The target is the Blr1672 protein from Nitrobacteraceae, or possibly one domain of it.

Target sequence: MSLVALARCCPTWADFRPVHAFEAQVDVVATRSSGAFTRVFELRVVQVADQIAVFERPVGGTLPACCPERHINPDGSFCIGLRAGDGITGASATAWWEKLHVFILCQETAAEAGFWPGEAQLSHGEAAEIELAAERAADQLGLQSVYREAVAFGSGPIASGLAKINQKTGMLRNGRSACICGRTDRHRRPLLRRECHRCGQGCPVVLEHWRRIKVAEYWRGLRGQACCGTMRECPLKKAGPTDGTAISRGTGA

Starting nanobody binder, numbered sequentially: QVQLVESGGGMVQPGGSLRLSCAASGFTIIIYEMSWVRRAPGKGPEWVSYISLLNGSTLYADSVKGRFTISRDNAKNTLYLQMNSLKPEDTALYYCARREEGYFLYYYWGQGTQVTVSS

Structure prediction before any mutation:
Amino acid sequence: MSLVALARCCPTWADFRPVHAFEAQVDVVATRSSGAFTRVFELRVVQVADQIAVFERPVGGTLPACCPERHINPDGSFCIGLRAGDGITGASATAWWEKLHVFILCQETAAEAGFWPGEAQLSHGEAAEIELAAERAADQLGLQSVYREAVAFGSGPIASGLAKINQKTGMLRNGRSACICGRTDRHRRPLLRRECHRCGQGCPVVLEHWRRIKVAEYWRGLRGQACCGTMRECPLKKAGPTDGTAISRGTGA
Amino acid sequence: QVQLVESGGGMVQPGGSLRLSCAASGFTIIIYEMSWVRRAPGKGPEWVSYISLLNGSTLYADSVKGRFTISRDNAKNTLYLQMNSLKPEDTALYYCARREEGYFLYYYWGQGTQVTVSS
């Protein structure tokens, strides 16, 4: 179990206190490069289906309840790295603790300076994984720059290909036309668009369509969230009355 | 509207096999993290298996490792649980679950399908 692995590899700067088999309270004091200690961060670590999530205890206590630019999700969970909480073992538990330590220091920097350190950006949320898959699929076809154009400017053959997607199936409409991937079947014939999802690498057009769905879902989950006010550059910056309600509706094990 | 419909349950003898299905509508299954959860009589829910979006990385509870296999068919928008070497302790109501984007603790659930393993 991921929580057991985290407990076994708990560093000296964290205090790990199990509440039950799928939840622990964790208090963290990080060390800055200067040697100075941070304040104590009071956290809640939960496991669902051998995946780990981390929350402030309580959500919104001293950190924002939600902030895209500070990597705090709509439910208050921390995004400390892509798939960082998935299936933690003894081998990956130390790396997980190191990512949490870095995350806490980044929160301190964000509070002091108003921006997040290390500013290279993928799509927010789960769309980041789809973006990486789409870029890899495009690279394998010699279309990496075409894919970057589709993401950055909404133009080019991959972006234009989105018009060909059947909205009911999520697949390309002209199923008897050759796929943009350029792959062939075992008889050296162009793979048809209806077979695109069966290429083993995915179609960059379909993957970009899926990325856009997840991006839309991410921002829909932020509807009604006020800007936390701590970040210099924030997409939620149209200030209005704060809806101070954090939503956590657990039905976990 | 999100909908999950489980099927494929039934009665089977110890050592037998069943395949559960979960038909999804209102969303594209491959871009969501999906799980199987079971509830034995008089007991709380137990997470059985998980499959990640896209690459299909899988996780299993220790009680089912090597016996159960989670999979999906993206063309049919359907999640599966292949259950082999079934034991009486596998008797439960089996649910399919989808996690809500940005909400770690919130899931959409089906109505469940009953699996009974008895002589």

The structures and binding effects described here, however plausible, are computed predictions, not measurements.

## Mutant 1

N55E with G56S likely makes the nanobody a tighter binder than the starting design. In CDR2, N55 only grazes target R83 and E129, whereas E55 forms a salt bridge with R136 on a target helix. Position 56 has no steady contact before or after, so the new charge pair is the probable source of the gain. This mutant becomes the baseline, the design on which further replacements are made.

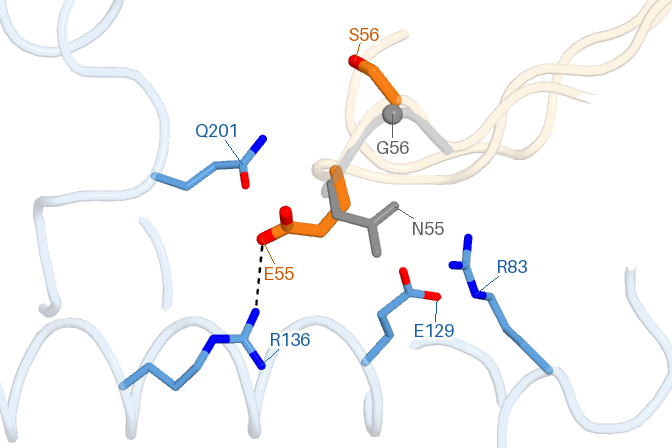
N55E and G56S near target R83, E129 and R136, with old side chains gray, new ones orange and target residues blue. Dashes in these pictures mark polar contacts in a single prediction; the text counts only contacts that most of the models share.

## Mutant 2

With L54H and F104Y, predicted affinity for the target falls sharply. In the baseline, binder L54 rests against target I130, L207 and W210, while binder F104 nestles among target V46, V48, Q51, I52 and A53. Both patches are largely nonpolar and may resist added polarity, but the mutant has no reliable pose to confirm this. The baseline stays.

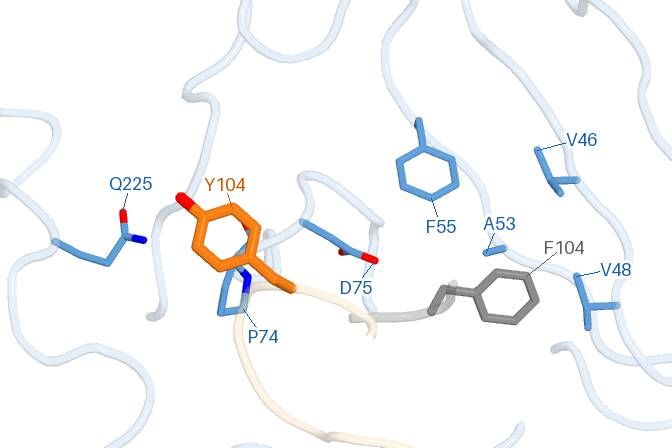
F104Y laid onto the baseline pose, near target V46, V48, A53 and D75.

## Mutant 3

In the Y107D and Y108F mutant, modelled recognition of the target is far poorer than in the baseline. In CDR3, Y107 brushes target V48, and Y108 lies against target S248 and R249. A charge beside valine or a missing hydroxyl could be costly, though the mutant's placement is too uncertain to tell. Neither replacement is kept.

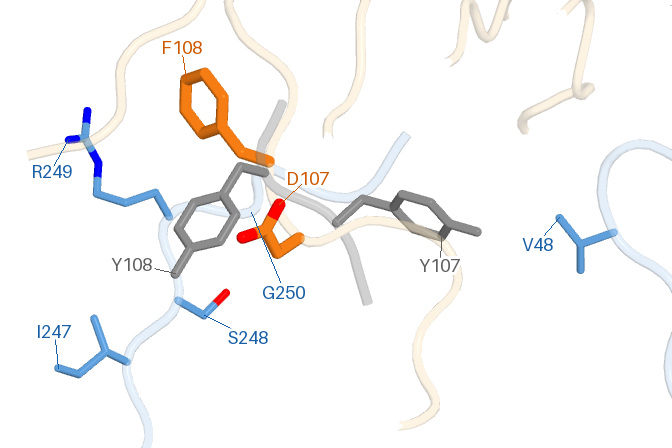
Y107D and Y108F laid onto the baseline pose, near target V48, S248 and R249.

## Mutant 4

Should E55N and F104P be adopted, the target is expected to be held much more weakly. Binder N55 gives up the salt bridge to target R136. Proline at 104 has neither an aromatic ring nor a backbone NH, and loses most of the packing along with the hydrogen bond to target D75. The binder shifts, and the pair is discarded.

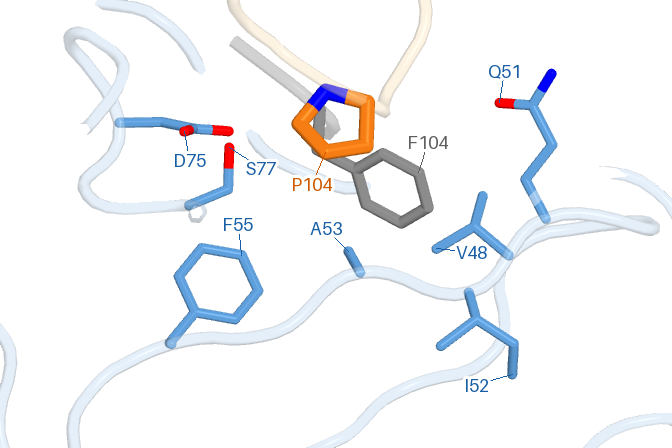
F104P near target V48, Q51, A53 and D75.

## Mutant 5

L54Y with L59H likely makes a much looser binder than the baseline. Of these CDR2 leucines, L54 meets the target's helices and L59 touches target loop residues D50 and G87. Rigid, more polar rings may fit these sites badly, but no dependable pose emerges to show how. Both leucines stay.

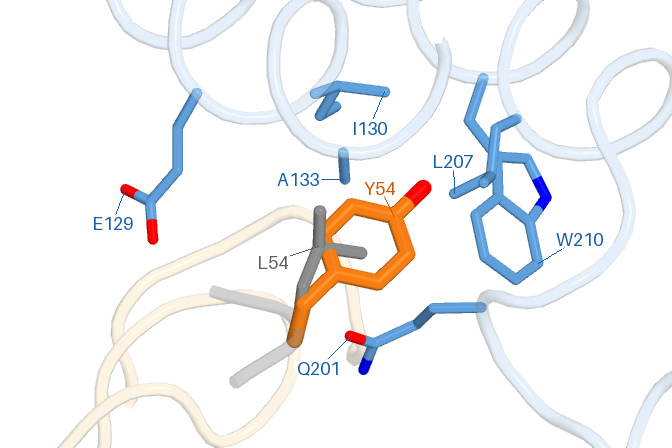
L54Y laid onto the baseline pose, near target I130, L207 and W210.

## Mutant 6

After E101N and G102L, computed affinity is much worse. Neutral N101 in CDR3 loses the glutamate's salt bridge to target K214 and its hydrogen bond to the backbone of target E126. Binder L102 reaches target Y218 and G221 but drops glycine's backbone hydrogen bond with target D75. The added packing apparently cannot repay these polar losses, and the baseline stands.

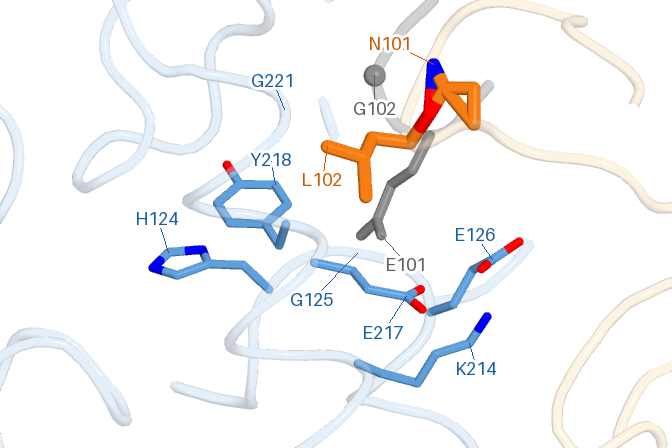
E101N and G102L near target E126, K214, Y218 and G221.

## Mutant 7

In the T28I and Y50R mutant, predicted recognition improves over the baseline. Binder Y50 simply leans on target Q51, while R50 keeps that contact and adds salt bridges to target D50 and D86. A long, positive side chain suits these acidic loops. Binder I28 gains only glancing contacts, including target W210, so arginine probably contributes more. Both replacements join the baseline.

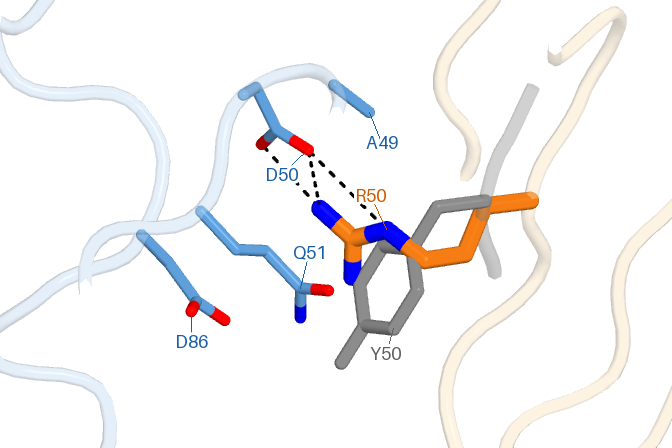
Y50R near target D50, Q51 and D86.

## Mutant 8

If R50Y and F104P are adopted, the modelled hold on the target becomes far weaker. Neither new residue makes steady contact, and the binder shifts. The salt bridges to target D50 and D86 vanish, as does the packing on the target's strands. With two anchors lost together, their costs cannot be separated. The baseline is retained.

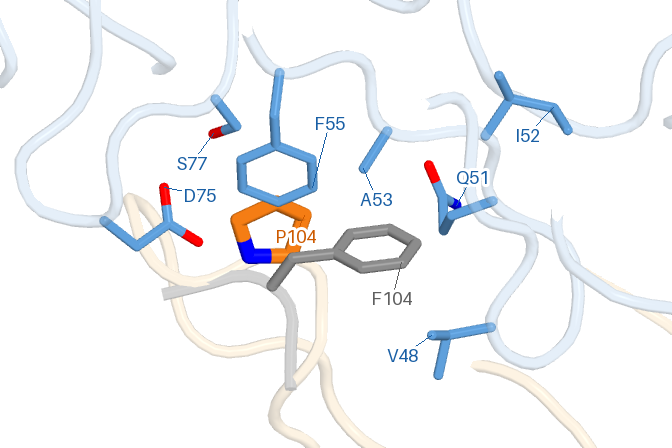
F104P beside target V48, I52, A53 and D75.

## Mutant 9

L54T with Y103R is predicted to loosen binding greatly. Threonine offers less nonpolar surface to target I130, L207 and W210, and arginine removes the CDR3 ring that lies against target P74 and D75. Lost packing is a reasonable guess, though the mutant cannot be placed with confidence. Both replacements are dropped.

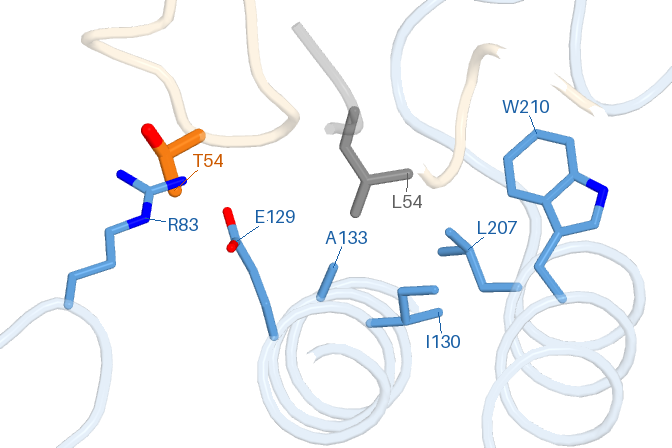
L54T laid onto the baseline pose, near target I130, L207 and W210.

## Mutant 10

With I31Y and F104I, predicted affinity declines. In CDR1, I31 fits among target I130, W210, I213 and K214, but Y31 packs against W210 alone. Likewise, binder I104 keeps only target V48 of phenylalanine's packing partners. Both positions retain their backbone hydrogen bonds, suggesting that side-chain shape matters as well as hydrophobicity. The baseline is unchanged.

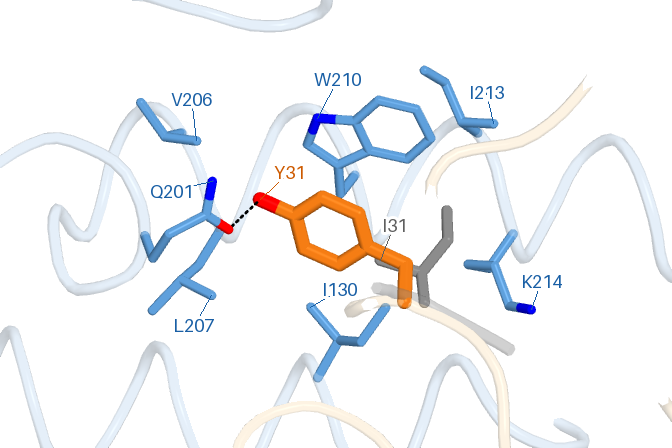
I31Y near target I130, W210, I213 and K214.

## Mutant 11

In the S56L and F104N mutant, computed recognition is far poorer than in the baseline. Binder S56, which now hydrogen-bonds to target R83 and E129, trades those bonds for leucine packing on E129. Small, polar N104 finds no steady partner, plausibly because the target's strands favor a nonpolar ring. The pose moves, and binder R50 loses target D86. The pair is set aside.

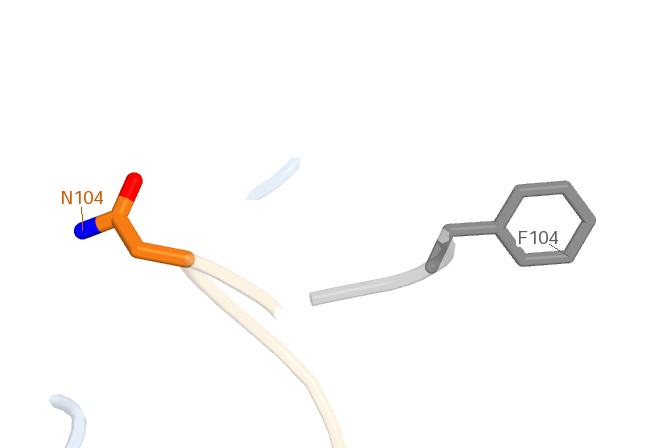
F104N with the old binder laid onto the new pose and no target residues drawn.

## Mutant 12

Should E101L and F104M be adopted, a much weaker grip on the target is predicted. Binder L101 still touches target E126 but cannot form a salt bridge with target K214. Flexible M104 contacts only target A53 and loses the bond to target D75. Nonpolar bulk alone seems insufficient, and the baseline stays.

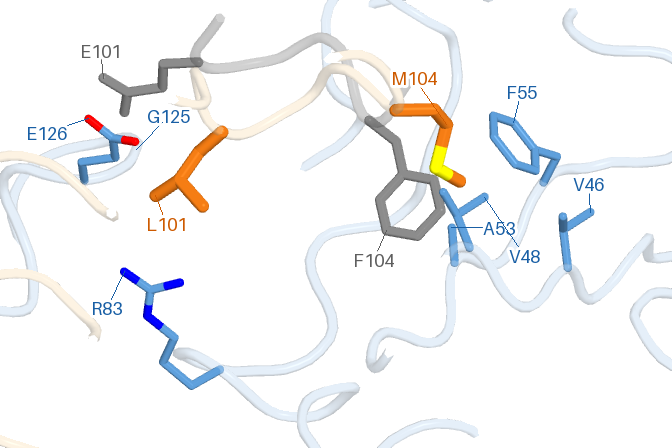
E101L and F104M near target V48, A53 and E126.

## Mutant 13

Y32N with G102R likely leaves binding about as tight as in the baseline. Binder N32 hydrogen-bonds to target K214 but loses tyrosine's packing and its bond to target E217. Binder R102 gives up target D75, yet lies along target P74, Y218, G221 and L222 and bonds to the backbone of target E217 and Y218. Gains and losses appear to cancel, and neither replacement is carried forward.

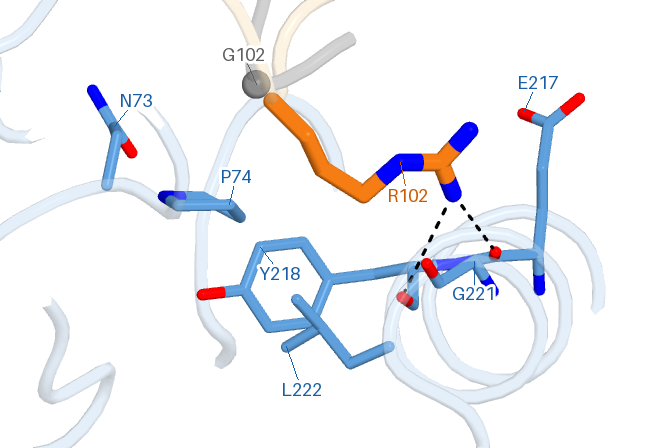
G102R near target P74, E217, Y218 and L222.

## Mutant 14

After E33D and S56G, computed affinity improves. In CDR1, the shorter D33 exchanges a hydrogen bond to target Q51 for a salt bridge with target R83. Binder G56 relinquishes serine's bonds to target R83 and E129. The new charge pair seems to outweigh this loss and two possible repulsions, binder D33 near target D86 and binder R50 near target R83. This mutant becomes the baseline.

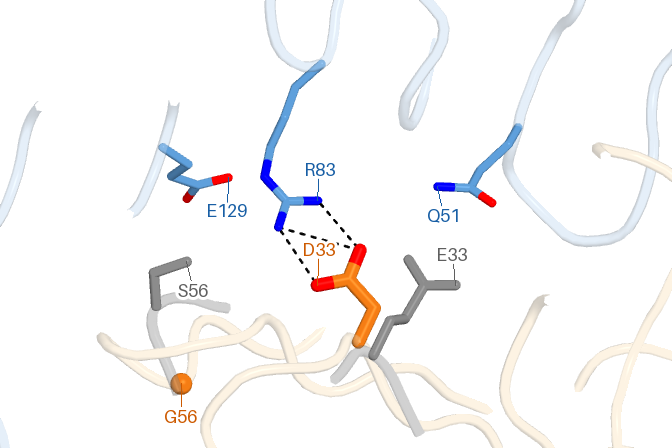
E33D and S56G near target Q51, R83 and E129.

## Mutant 15

In the I30L and Y32R mutant, predicted recognition is poorer than in the baseline. Binder I30 sits against target Q201 and W210, whereas L30 only skims W210, which binder L54 also loses. Binder R32 gains a salt bridge to target E217 but sacrifices aromatic packing and approaches the positive target K214. A new salt bridge apparently need not pay off among mixed charges. The pair is not kept.

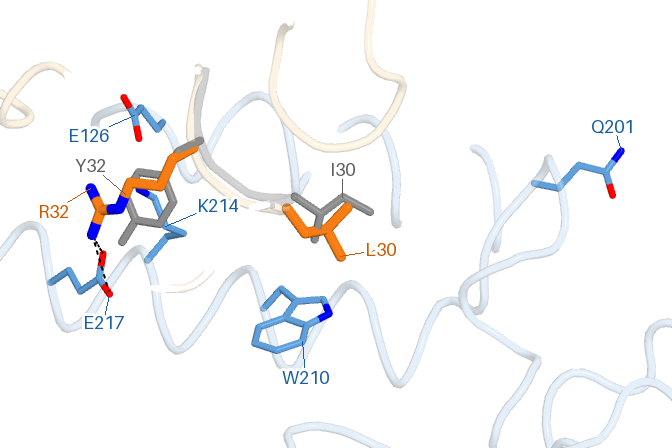
I30L and Y32R near target Q201, W210, K214 and E217.

## Mutant 16

If D33A and E101G are adopted, the target is expected to be held more weakly. Removing both acids removes the salt bridges to target R83 and K214. The binder shifts and its E55 picks up target R83, but also nears the negative target E129, so compensation looks incomplete. The baseline stands.

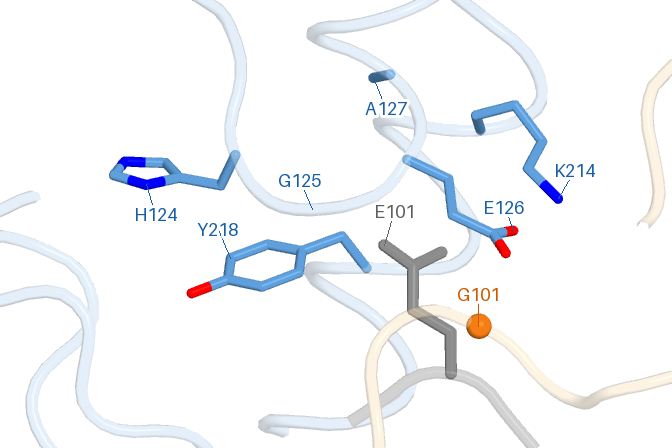
E101G near target G125, E126 and K214.

## Mutant 17

D33A with R50Y likely makes a looser binder than the baseline. Binder A33 loses the salt bridge to target R83. Binder Y50 still touches target D50 and D86 and hydrogen-bonds to the latter, but these neutral contacts seem a poor substitute for charge pairing. Neither replacement is kept.

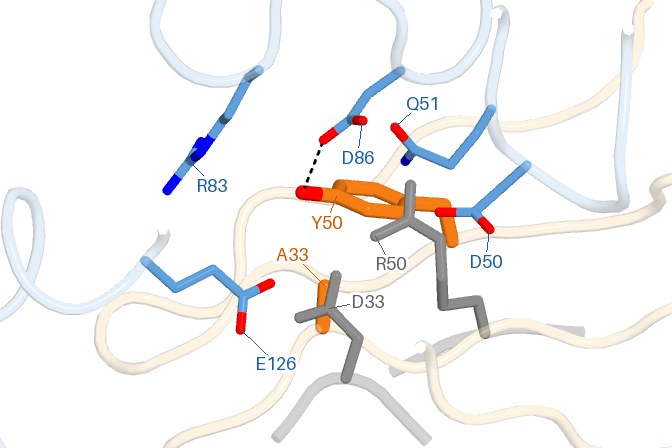
D33A and R50Y near target D50, R83 and D86.

## What the predictions favor

The best design is mutant 14, which carries T28I, E33D, Y50R and N55E, with position 56 back to glycine. It is predicted to bind far better than the start, through a confidently modelled interface.

Final sequence: QVQLVESGGGMVQPGGSLRLSCAASGFIIIIYDMSWVRRAPGKGPEWVSRISLLEGSTLYADSVKGRFTISRDNAKNTLYLQMNSLKPEDTALYYCARREEGYFLYYYWGQGTQVTVSS

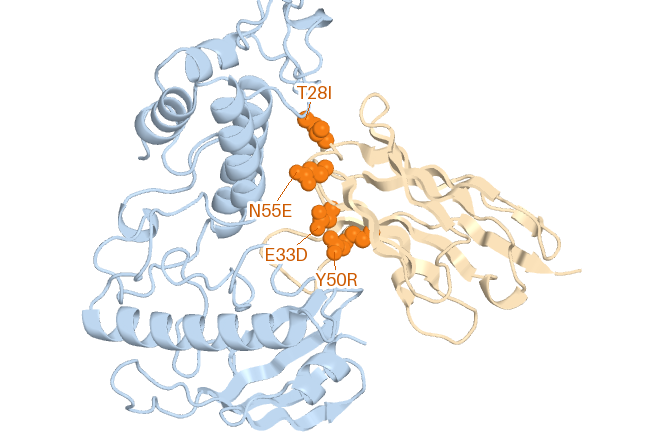
The final complex, with the target pale blue, the binder pale orange and side chains that differ from the start as orange spheres.

Because replacements come in pairs, preferences at single positions are inferences. The predictions favor matched charges: binder D33 for target R83, binder R50 for target D50 and D86, binder E55 for target R136, and binder E101 for target K214.

They also favor two well-fitted nonpolar patches. The binder's aliphatic I30, I31 and L54 cover the target helices around I130 and W210. Its aromatic F104 covers the target strands around V48 and A53, while the backbones of binder G102 and F104 hold target D75. Binder positions 32 and 102 tolerate change in at least one combination.

The changes to avoid are neutralizing the charged anchors, putting rings or polar groups at binder position 54, and replacing F104, since every mutant lacking that phenylalanine is predicted to bind more weakly.